Nanobody changes against a Spo0A homolog

A histidine near the end of a helix, beside a loop carrying an aspartate, was the landmark of this site on the Stage 0 sporulation protein A homolog from Eubacteriales.

Target sequence: MLKRKPVVLLIEDNENVNAANRQLLEREGYTVRIARSIAEAKRHTTGEEKVALLDIDLPDSDGLSFLPELCHLTDAVLVLSGNKEAAAMAVEGGAQGFIGKPYRLDELCRKVRTLVEPENAATAGRTQACQILPAFQQTKR

Starting nanobody (VHH): DVQLQESGGGLVQAGGSLRLSCAASGSILSFKRLGWWRQAPGKEREFVARIKDLTERSLADSVKGRFTISIDSAENTLALQMNRLKPEDTAVYYCFAAGERAYWGQGTQVTVSS

A model of the two together, with the target as the first chain:
């Protein structure tokens, strides 16, 4: 189907979160790039990114103000936040989705896959190649 | 590889108009996202306008009602019509085209004097 691996951008400062998400997404067949701050993301987003995962709880706190620019540069943006009230603001900023923290890795994987391959969404089947160990998913959420 | 070349920049008085064009060495219709970004001295680049999937137009709030983005398929160009220009529109304007890869032009200077 795709000649090149789709690029997913993680905008997240937490090293452990980035390691876990990179491992998951690379196993799903994506190229993963990481920006550890909004300032880094502004300098390094190239426009080749198919999906951006934007954690708006970052310390430099311009996540929501950056959201419209990111939505115009990339194909799709998922916003991540521990603040559930941010969901409406994410939609107003142009985000294609929102993931509340804490989140399950299968939820992350499913939402990314839907944005990368919209014709293969839930109606085409839910046997997605999200290959996180079921025990971790089931015991934690 | 695709090369993008902007033209149409220049000096104009506030209230005036300019039309920017972006010529592509490959078919401009092959790109999923086409757009214009700008950068003023000492500032980060800023979104101006985009066409997605050849039909979905978006403009920055600061330029809505004044700027229009379009594709001229016969000339294989992306255009930005800029009306009612303001001094704050002064910047280098960059053409942007993306599909599996992303390409940026070298930029064209627009200067709006009071």
């Amino acid at each position: 189907m795709l000649k090149r691996k789709p690029v997913v951008l993680l905008i997240e400062d937490n090293e452990n979160v980035n390691a876990a998400n990179r491992q998951l997404l690379e196993r799903e067949g994506y190229t993963v790039r990481i920006a550890r701050s909004i300032a880094e993301a502004k300098r390094h987003t190239t426009g080749e990114e198919k999906v951006a995962l934007l954690d708006i709880d970052l310390p430099d706190s311009d996540g929501l103000s950056f959201l419209p620019e990111l939505c115009h540069l990339t194909d799709a943006v998922l916003v991540l936040s521990g603040n559930k009230e941010a969901a409406a603001m994410a939609v107003e900023g142009g985000a294609q989705g929102f993931i509340g923290k804490p989140y399950r890795l299968d939820e992350l994987c499913r939402k990314v896959r839907t944005l990368v391959e919209p014709e293969n969404a839930a109606t085409a089947g839910r046997t997605q190649a999200c290959q996180i160990l079921p025990a971790f998913q089931q015991t934690k959420r | 590889d695709v090369q993008l070349q902007e033209s149409g920049g220049g000096l104009v008085q506030a209230g005036g108009s300019l039309r920017l064009s972006c010529a592509a060495s490959g078919s401009i219709l092959s790109f999923k996202r086409l757009g214009w970004w700008r950068q003023a001295p000492g500032k980060e680049r800023e979104f101006v306008a985009r066409i997605k999937d050849l039909t979905e137009r978006s403009l920055a709030d600061s330029v809505k009602g004044r700027f229009t983005i379009s594709i001229d398929s016969a000339e294989n160009t992306l255009a930005l019509q800029m009306n009612r220009l303001k001094p704050e529109d002064t910047a280098v304007y960059y053409c942007f085209a993306a599909g599996e890869r992303a390409y940026w032009g070298q930029g064209t200077q627009v200067t709006v004097s009071s």

Numbering is sequential along each chain, with no antibody scheme applied. All structures and effects on binding were computed from predicted interfaces, and none was measured.

At the start, the binder's framework residues W37, F47 and W104 covered the target's helix around H72 and L73, while K32 and R33 in CDR1 paired with target D75. Each step was compared with the parent sequence, the best design up to that point.

Step 1. With R33L and R50G, the complex was predicted to form far less readily. Binder R33 had made a salt bridge with target D75 and hydrogen bonds to the G47 and L73 backbone, while R50 in CDR2 had bonded to the backbone of target C71 and rested against H72. Neither new residue has a side-chain donor, which may explain why no reliable pose emerged.

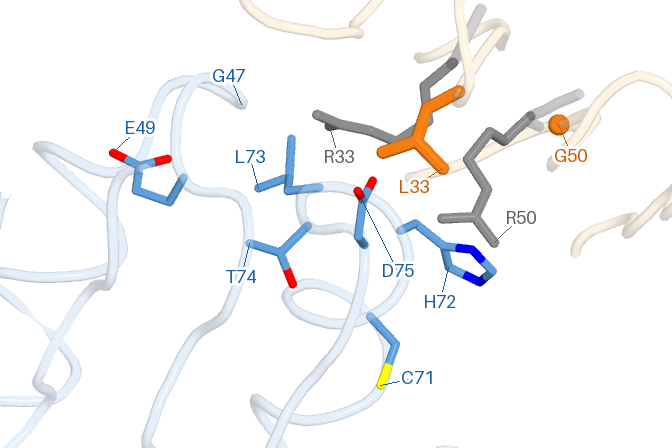
R33L and R50G, with old side chains gray, new ones orange, and target residues including G47, H72 and D75 blue. Dashes in these pictures mark polar contacts in a single prediction; the text goes by what most predictions agree on, which may be fewer bonds.

Step 2. After R33E and F96I, the nanobody was expected to bind much worse. Glutamate would put a negative charge by target D75, and isoleucine removed the CDR3 ring lying against target G47 and L73. Repulsion was a plausible cause, though the variant could not be placed with confidence.

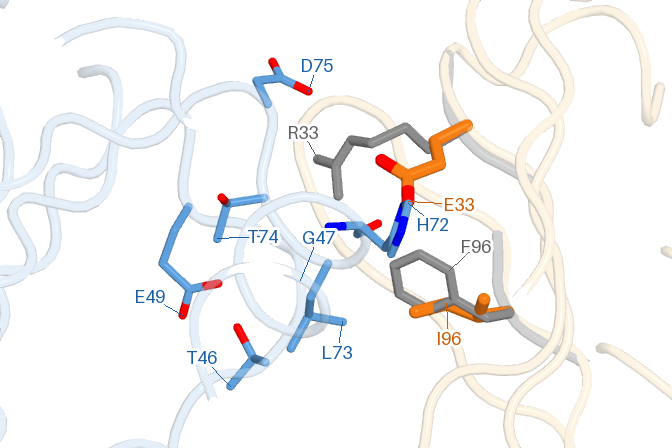
R33E and F96I overlaid on the parent pose, near target G47, L73 and D75.

Step 3. What K52Y and E100W did, basically, was sharply reduce predicted binding. Binder K52 had no lasting contact, and E100 only grazed target R4 and E48. Those contacts did not explain the loss of a dependable pose.

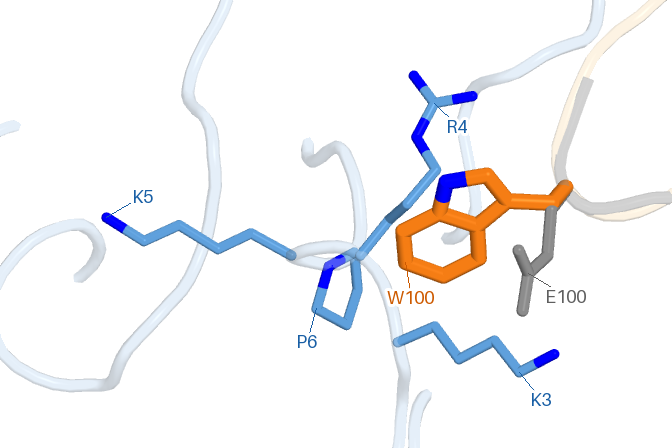
E100W overlaid on the parent pose, beside target K3, R4 and K5.

Step 4. R33H with R50L was worth a look, because it severely impaired modelled binding and left the pose unresolved. Histidine is shorter than arginine and mostly neutral, so it probably could not span target D75 and the nearby backbone. Leucine's side chain could not replace the hydrogen bond to target C71.

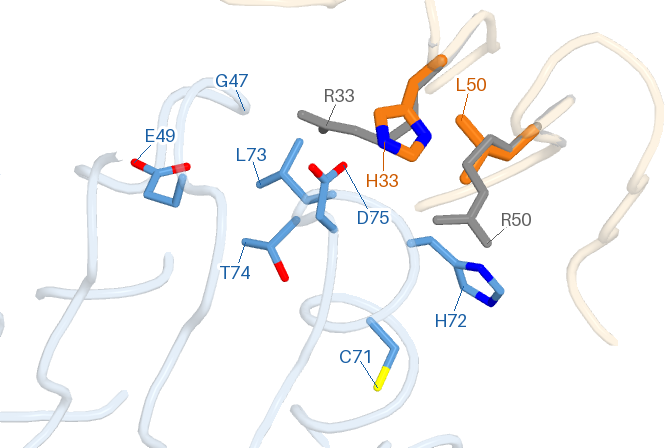
R33H and R50L overlaid on the parent pose, with target C71, H72 and D75.

Step 5. Once the binder underwent F96T and R101P, the complex was computed to form much less readily, with no trustworthy pose. Threonine offered less surface to target G47 and L73. Proline removed a positive charge near target R4, but may also have distorted CDR3.

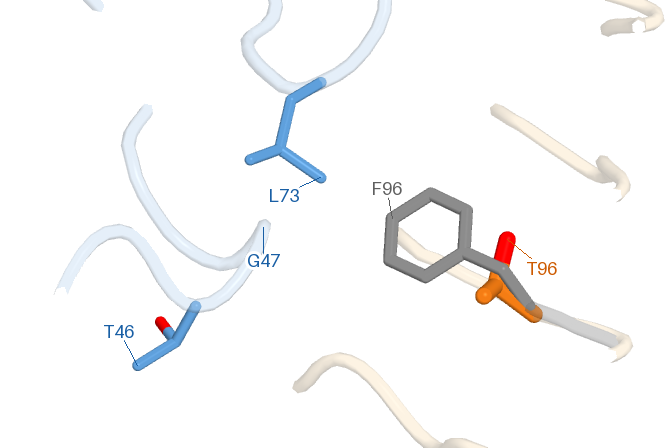
F96T overlaid on the parent pose, facing target T46, G47 and L73.

Step 6. With E100K and R101N, the nanobody was predicted to bind far worse and had no settled placement. Asparagine took one positive charge away from target R4, but lysine installed another next door, in place of an acid. The loop may have remained a poor match for that basic patch.

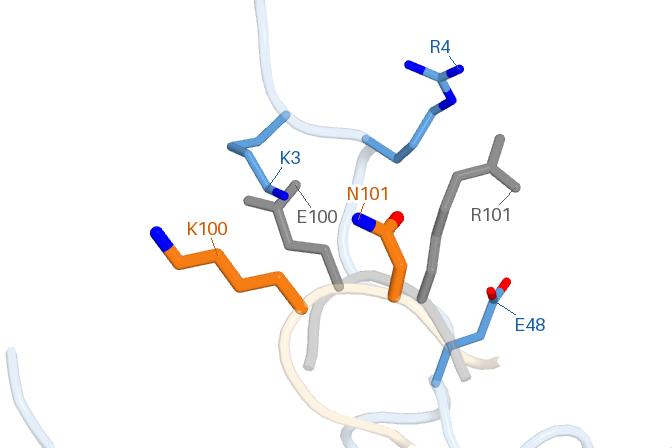
E100K and R101N beside target K3, R4 and E48.

Step 7. What R50M and A102H did was cut expected binding heavily. Methionine could not reproduce arginine's bond to the target's C71 backbone, and histidine added bulk where alanine had sat against target G47. Either might have cost the binder its defined pose.

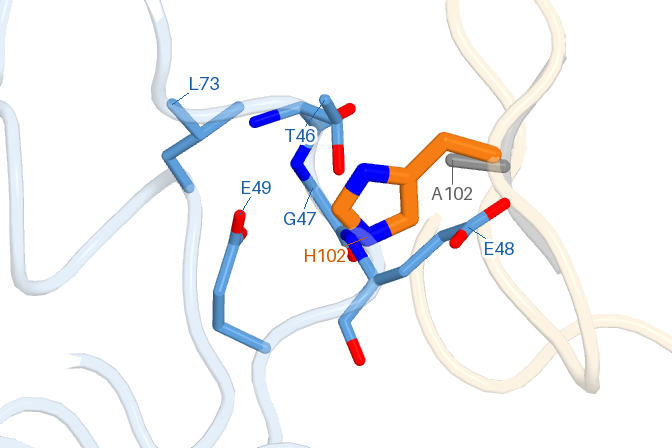
A102H overlaid on the parent pose, against target T46, G47 and E48.

Step 8. R50K with F96H deserved a look, because it improved predicted binding. Binder K50 hydrogen-bonded to target H72 and lay against it, whereas arginine had bonded to the C71 backbone. Binder H96 traded phenylalanine's packing for a hydrogen bond to the backbone of target T46. A polar ring may suit that exposed loop, though neither change was tested alone. Binder K32 lost its salt bridge to target D75, yet this became the parent sequence.

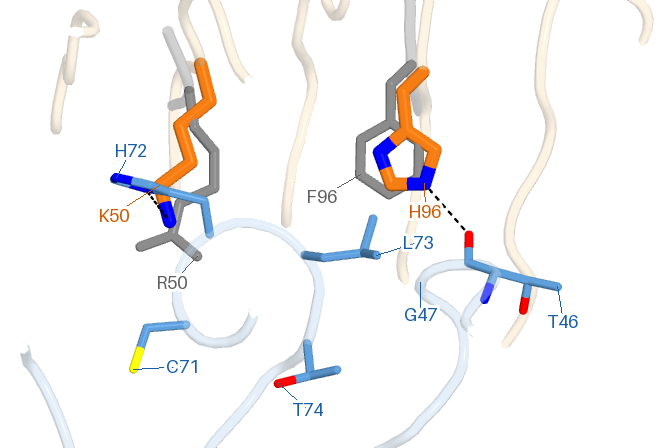
R50K and F96H with target T46, C71, H72 and L73.

Step 9. With A98S and A102S, the complex was expected to form less readily. Binder residue 98 brushed target G47 before and after, while S102 stayed against target G47 and E48 and added a hydrogen bond to the T46 backbone. The extra bond perhaps failed to repay the cost of stripping water from the hydroxyls.

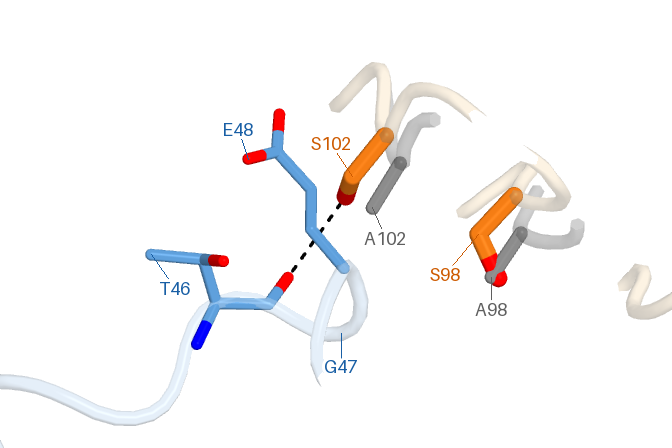
A98S and A102S along target T46, G47 and E48.

Step 10. Given R33Y and K50N, the nanobody was modelled as binding much worse, without a credible pose. Tyrosine could not keep the salt bridge to target D75, and asparagine may have been too short to reach target H72 as lysine had.

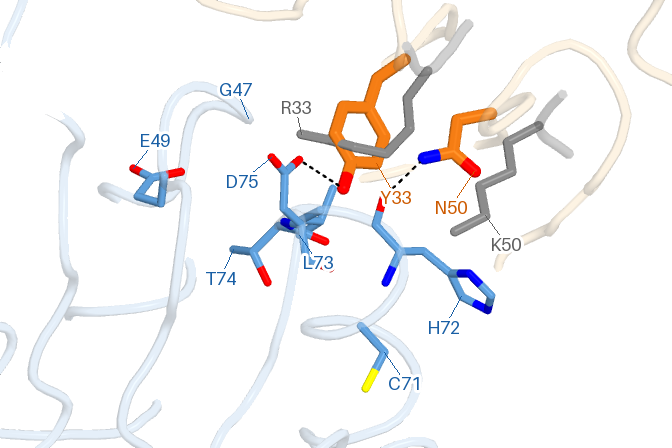
R33Y and K50N near target H72, L73 and D75.

Step 11. Basically, R33S and R101K greatly reduced computed binding and left the placement uncertain. Lysine preserved the charge beside target R4, so suspicion fell mainly on serine, which was probably too small to link target G47, L73 and D75.

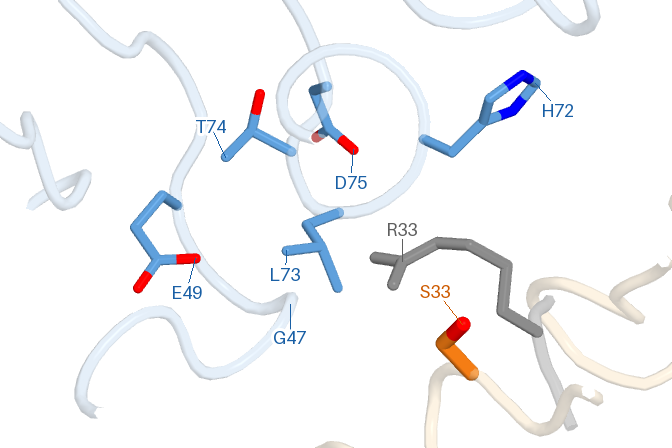
R33S opposite target G47, L73 and D75.

Step 12. R33K with K50Y merited attention, because it badly impaired predicted binding. Lysine kept the charge facing target D75 but lacked arginine's broad group of hydrogen-bond donors. Tyrosine might equally have crowded target H72, and there was no reliable pose to help tell the two apart.

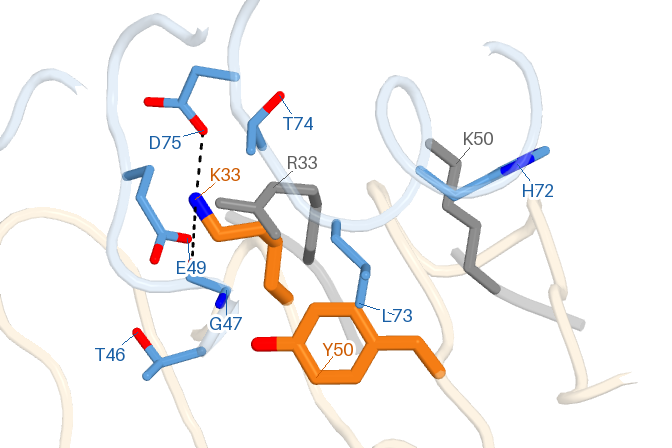
R33K and K50Y with target G47, H72 and D75.

Step 13. After S58P and A102R, the complex was predicted to form far less readily, and no clear pose remained. Binder S58 had only skimmed target H72, but proline could have strained its strand. Arginine probably overfilled alanine's place against target G47 and E48.

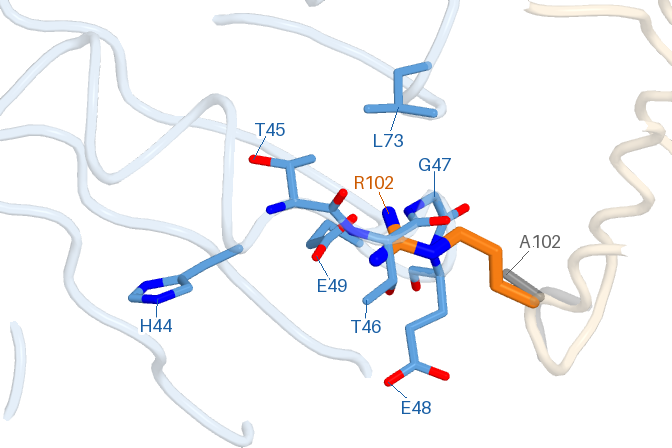
A102R overlaid on the parent pose, by target T46, G47 and E48.

Step 14. With R33N and A102N made, the nanobody was expected to bind much worse and could not be firmly placed. N33 gave up the charge and reach that had engaged target D75, while N102 enlarged a residue already touching target G47 and E48. Both could have contributed.

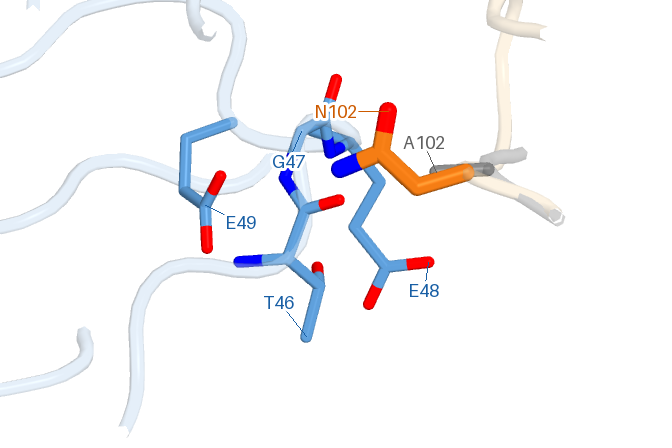
A102N overlaid on the parent pose, next to target G47, E48 and E49.

Step 15. What K32R and E100D did, basically, was boost predicted binding. Binder R32 remained near the like charge of target K50, but restored the salt bridge with target D75 and bonded to the E48 backbone. D100 gave up a backbone hydrogen bond to target R4, and binder E44 lost its packing against target K42. Arginine's new contacts seemed the likelier source of the gain, and both changes entered the parent sequence.

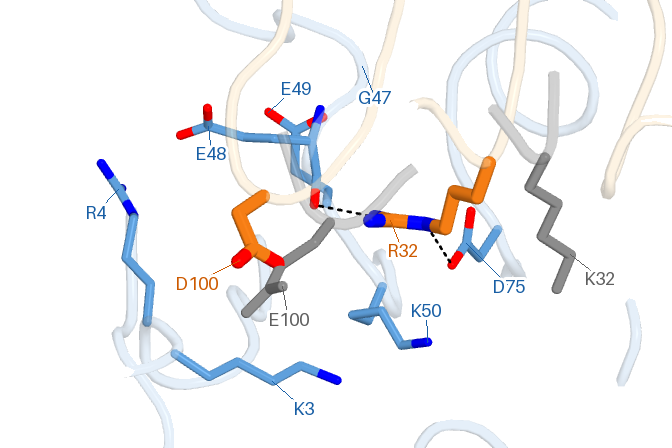
K32R and E100D with target R4, E48, K50 and D75.

Step 16. R101G with A102G was worth a look, because it improved modelled binding. Binder R101 had pressed against the similarly charged target R4, and A102 against target T46 through E48, with a backbone hydrogen bond to E48. The glycines made only light contact, but binder H96 now packed against target L73, and A98 against G47. Less repulsion and more flexibility may have let CDR3 settle. Both changes were carried forward.

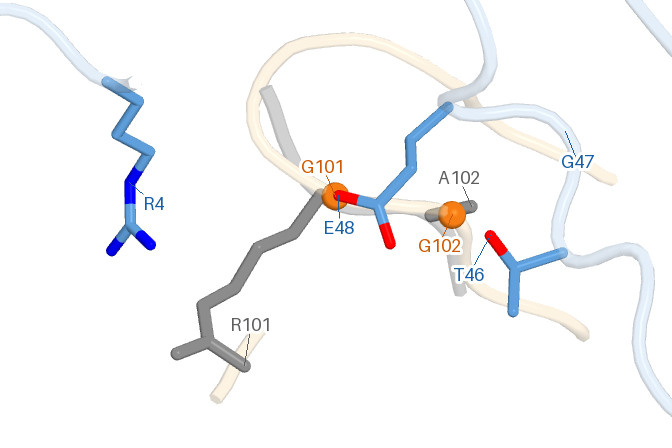
R101G and A102G near target R4, T46, G47 and E48.

Step 17. With R32L and Y103F, the complex was computed to form much less readily. Leucine lost arginine's contacts with target D75 and E48, and F103 lost tyrosine's faint touch on target T46. Binder K50 also stopped bonding to target H72. The missing polar contacts were the probable cause.

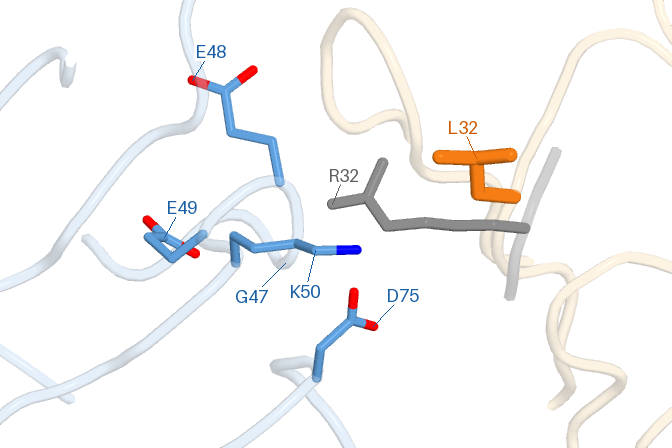
R32L beside target E48, K50 and D75.

Step 18. After K50Q and G99A, the nanobody was predicted to bind far worse. Glutamine moved the hydrogen bond to the backbone of target H72, while binder residue 99 still only brushed target E48. Binder R33 gained contacts along target H72 to T74, but R32 lost its E48 bond and D75 packing, and H96 came away from target L73. The interface appeared to have shifted unfavorably.

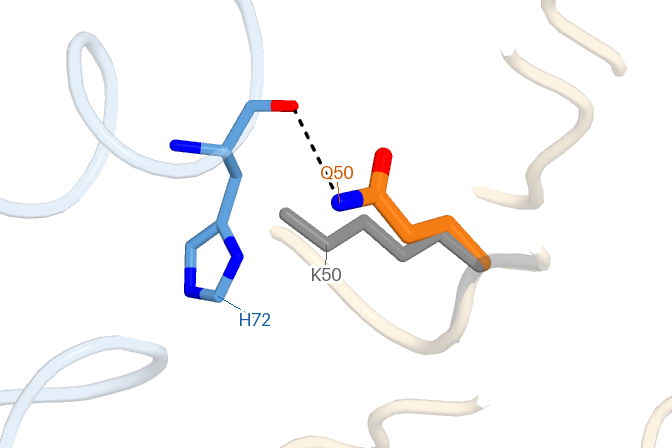
K50Q at target H72, with the parent binder overlaid on the new pose.

The best design came from step 16 and carried K32R, R50K, F96H, E100D, R101G and A102G. It was predicted to bind far better than the start, with moderate confidence in its interface.

Final sequence: DVQLQESGGGLVQAGGSLRLSCAASGSILSFRRLGWWRQAPGKEREFVAKIKDLTERSLADSVKGRFTISIDSAENTLALQMNRLKPEDTAVYYCHAAGDGGYWGQGTQVTVSS

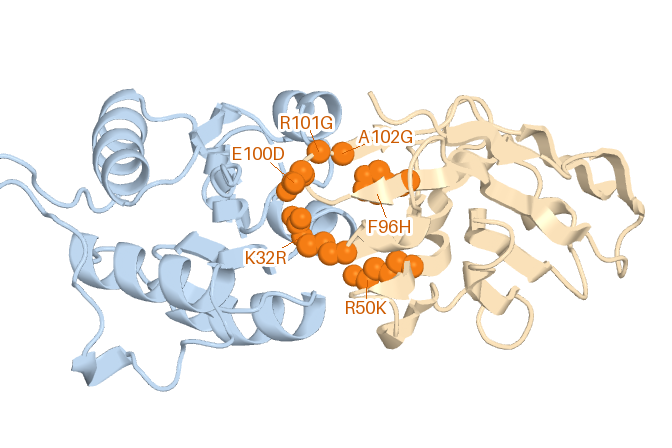
The whole final complex, with the target pale blue, the binder pale orange, and side chains that differ from the start as orange spheres.

For this target, the predictions favored arginines at binder positions 32 and 33, pairing with target D75 while donating hydrogen bonds to nearby backbone. They favored lysine at 50 for target H72, and histidine at 96 between target T46 and L73. Binder W37, F47 and W104 supplied aromatic cover for the helix, and E44 paired with target K42, though none of these was varied. In CDR3, the preferred combination was alanine at 98, aspartate at 100 by target R4, and glycines at 101 and 102.

The predictions argued against replacing binder R33, removing the positive charge at 32 or 50, or putting anything larger than alanine at 102. Because every change came paired with another, these single-position preferences remained inferences.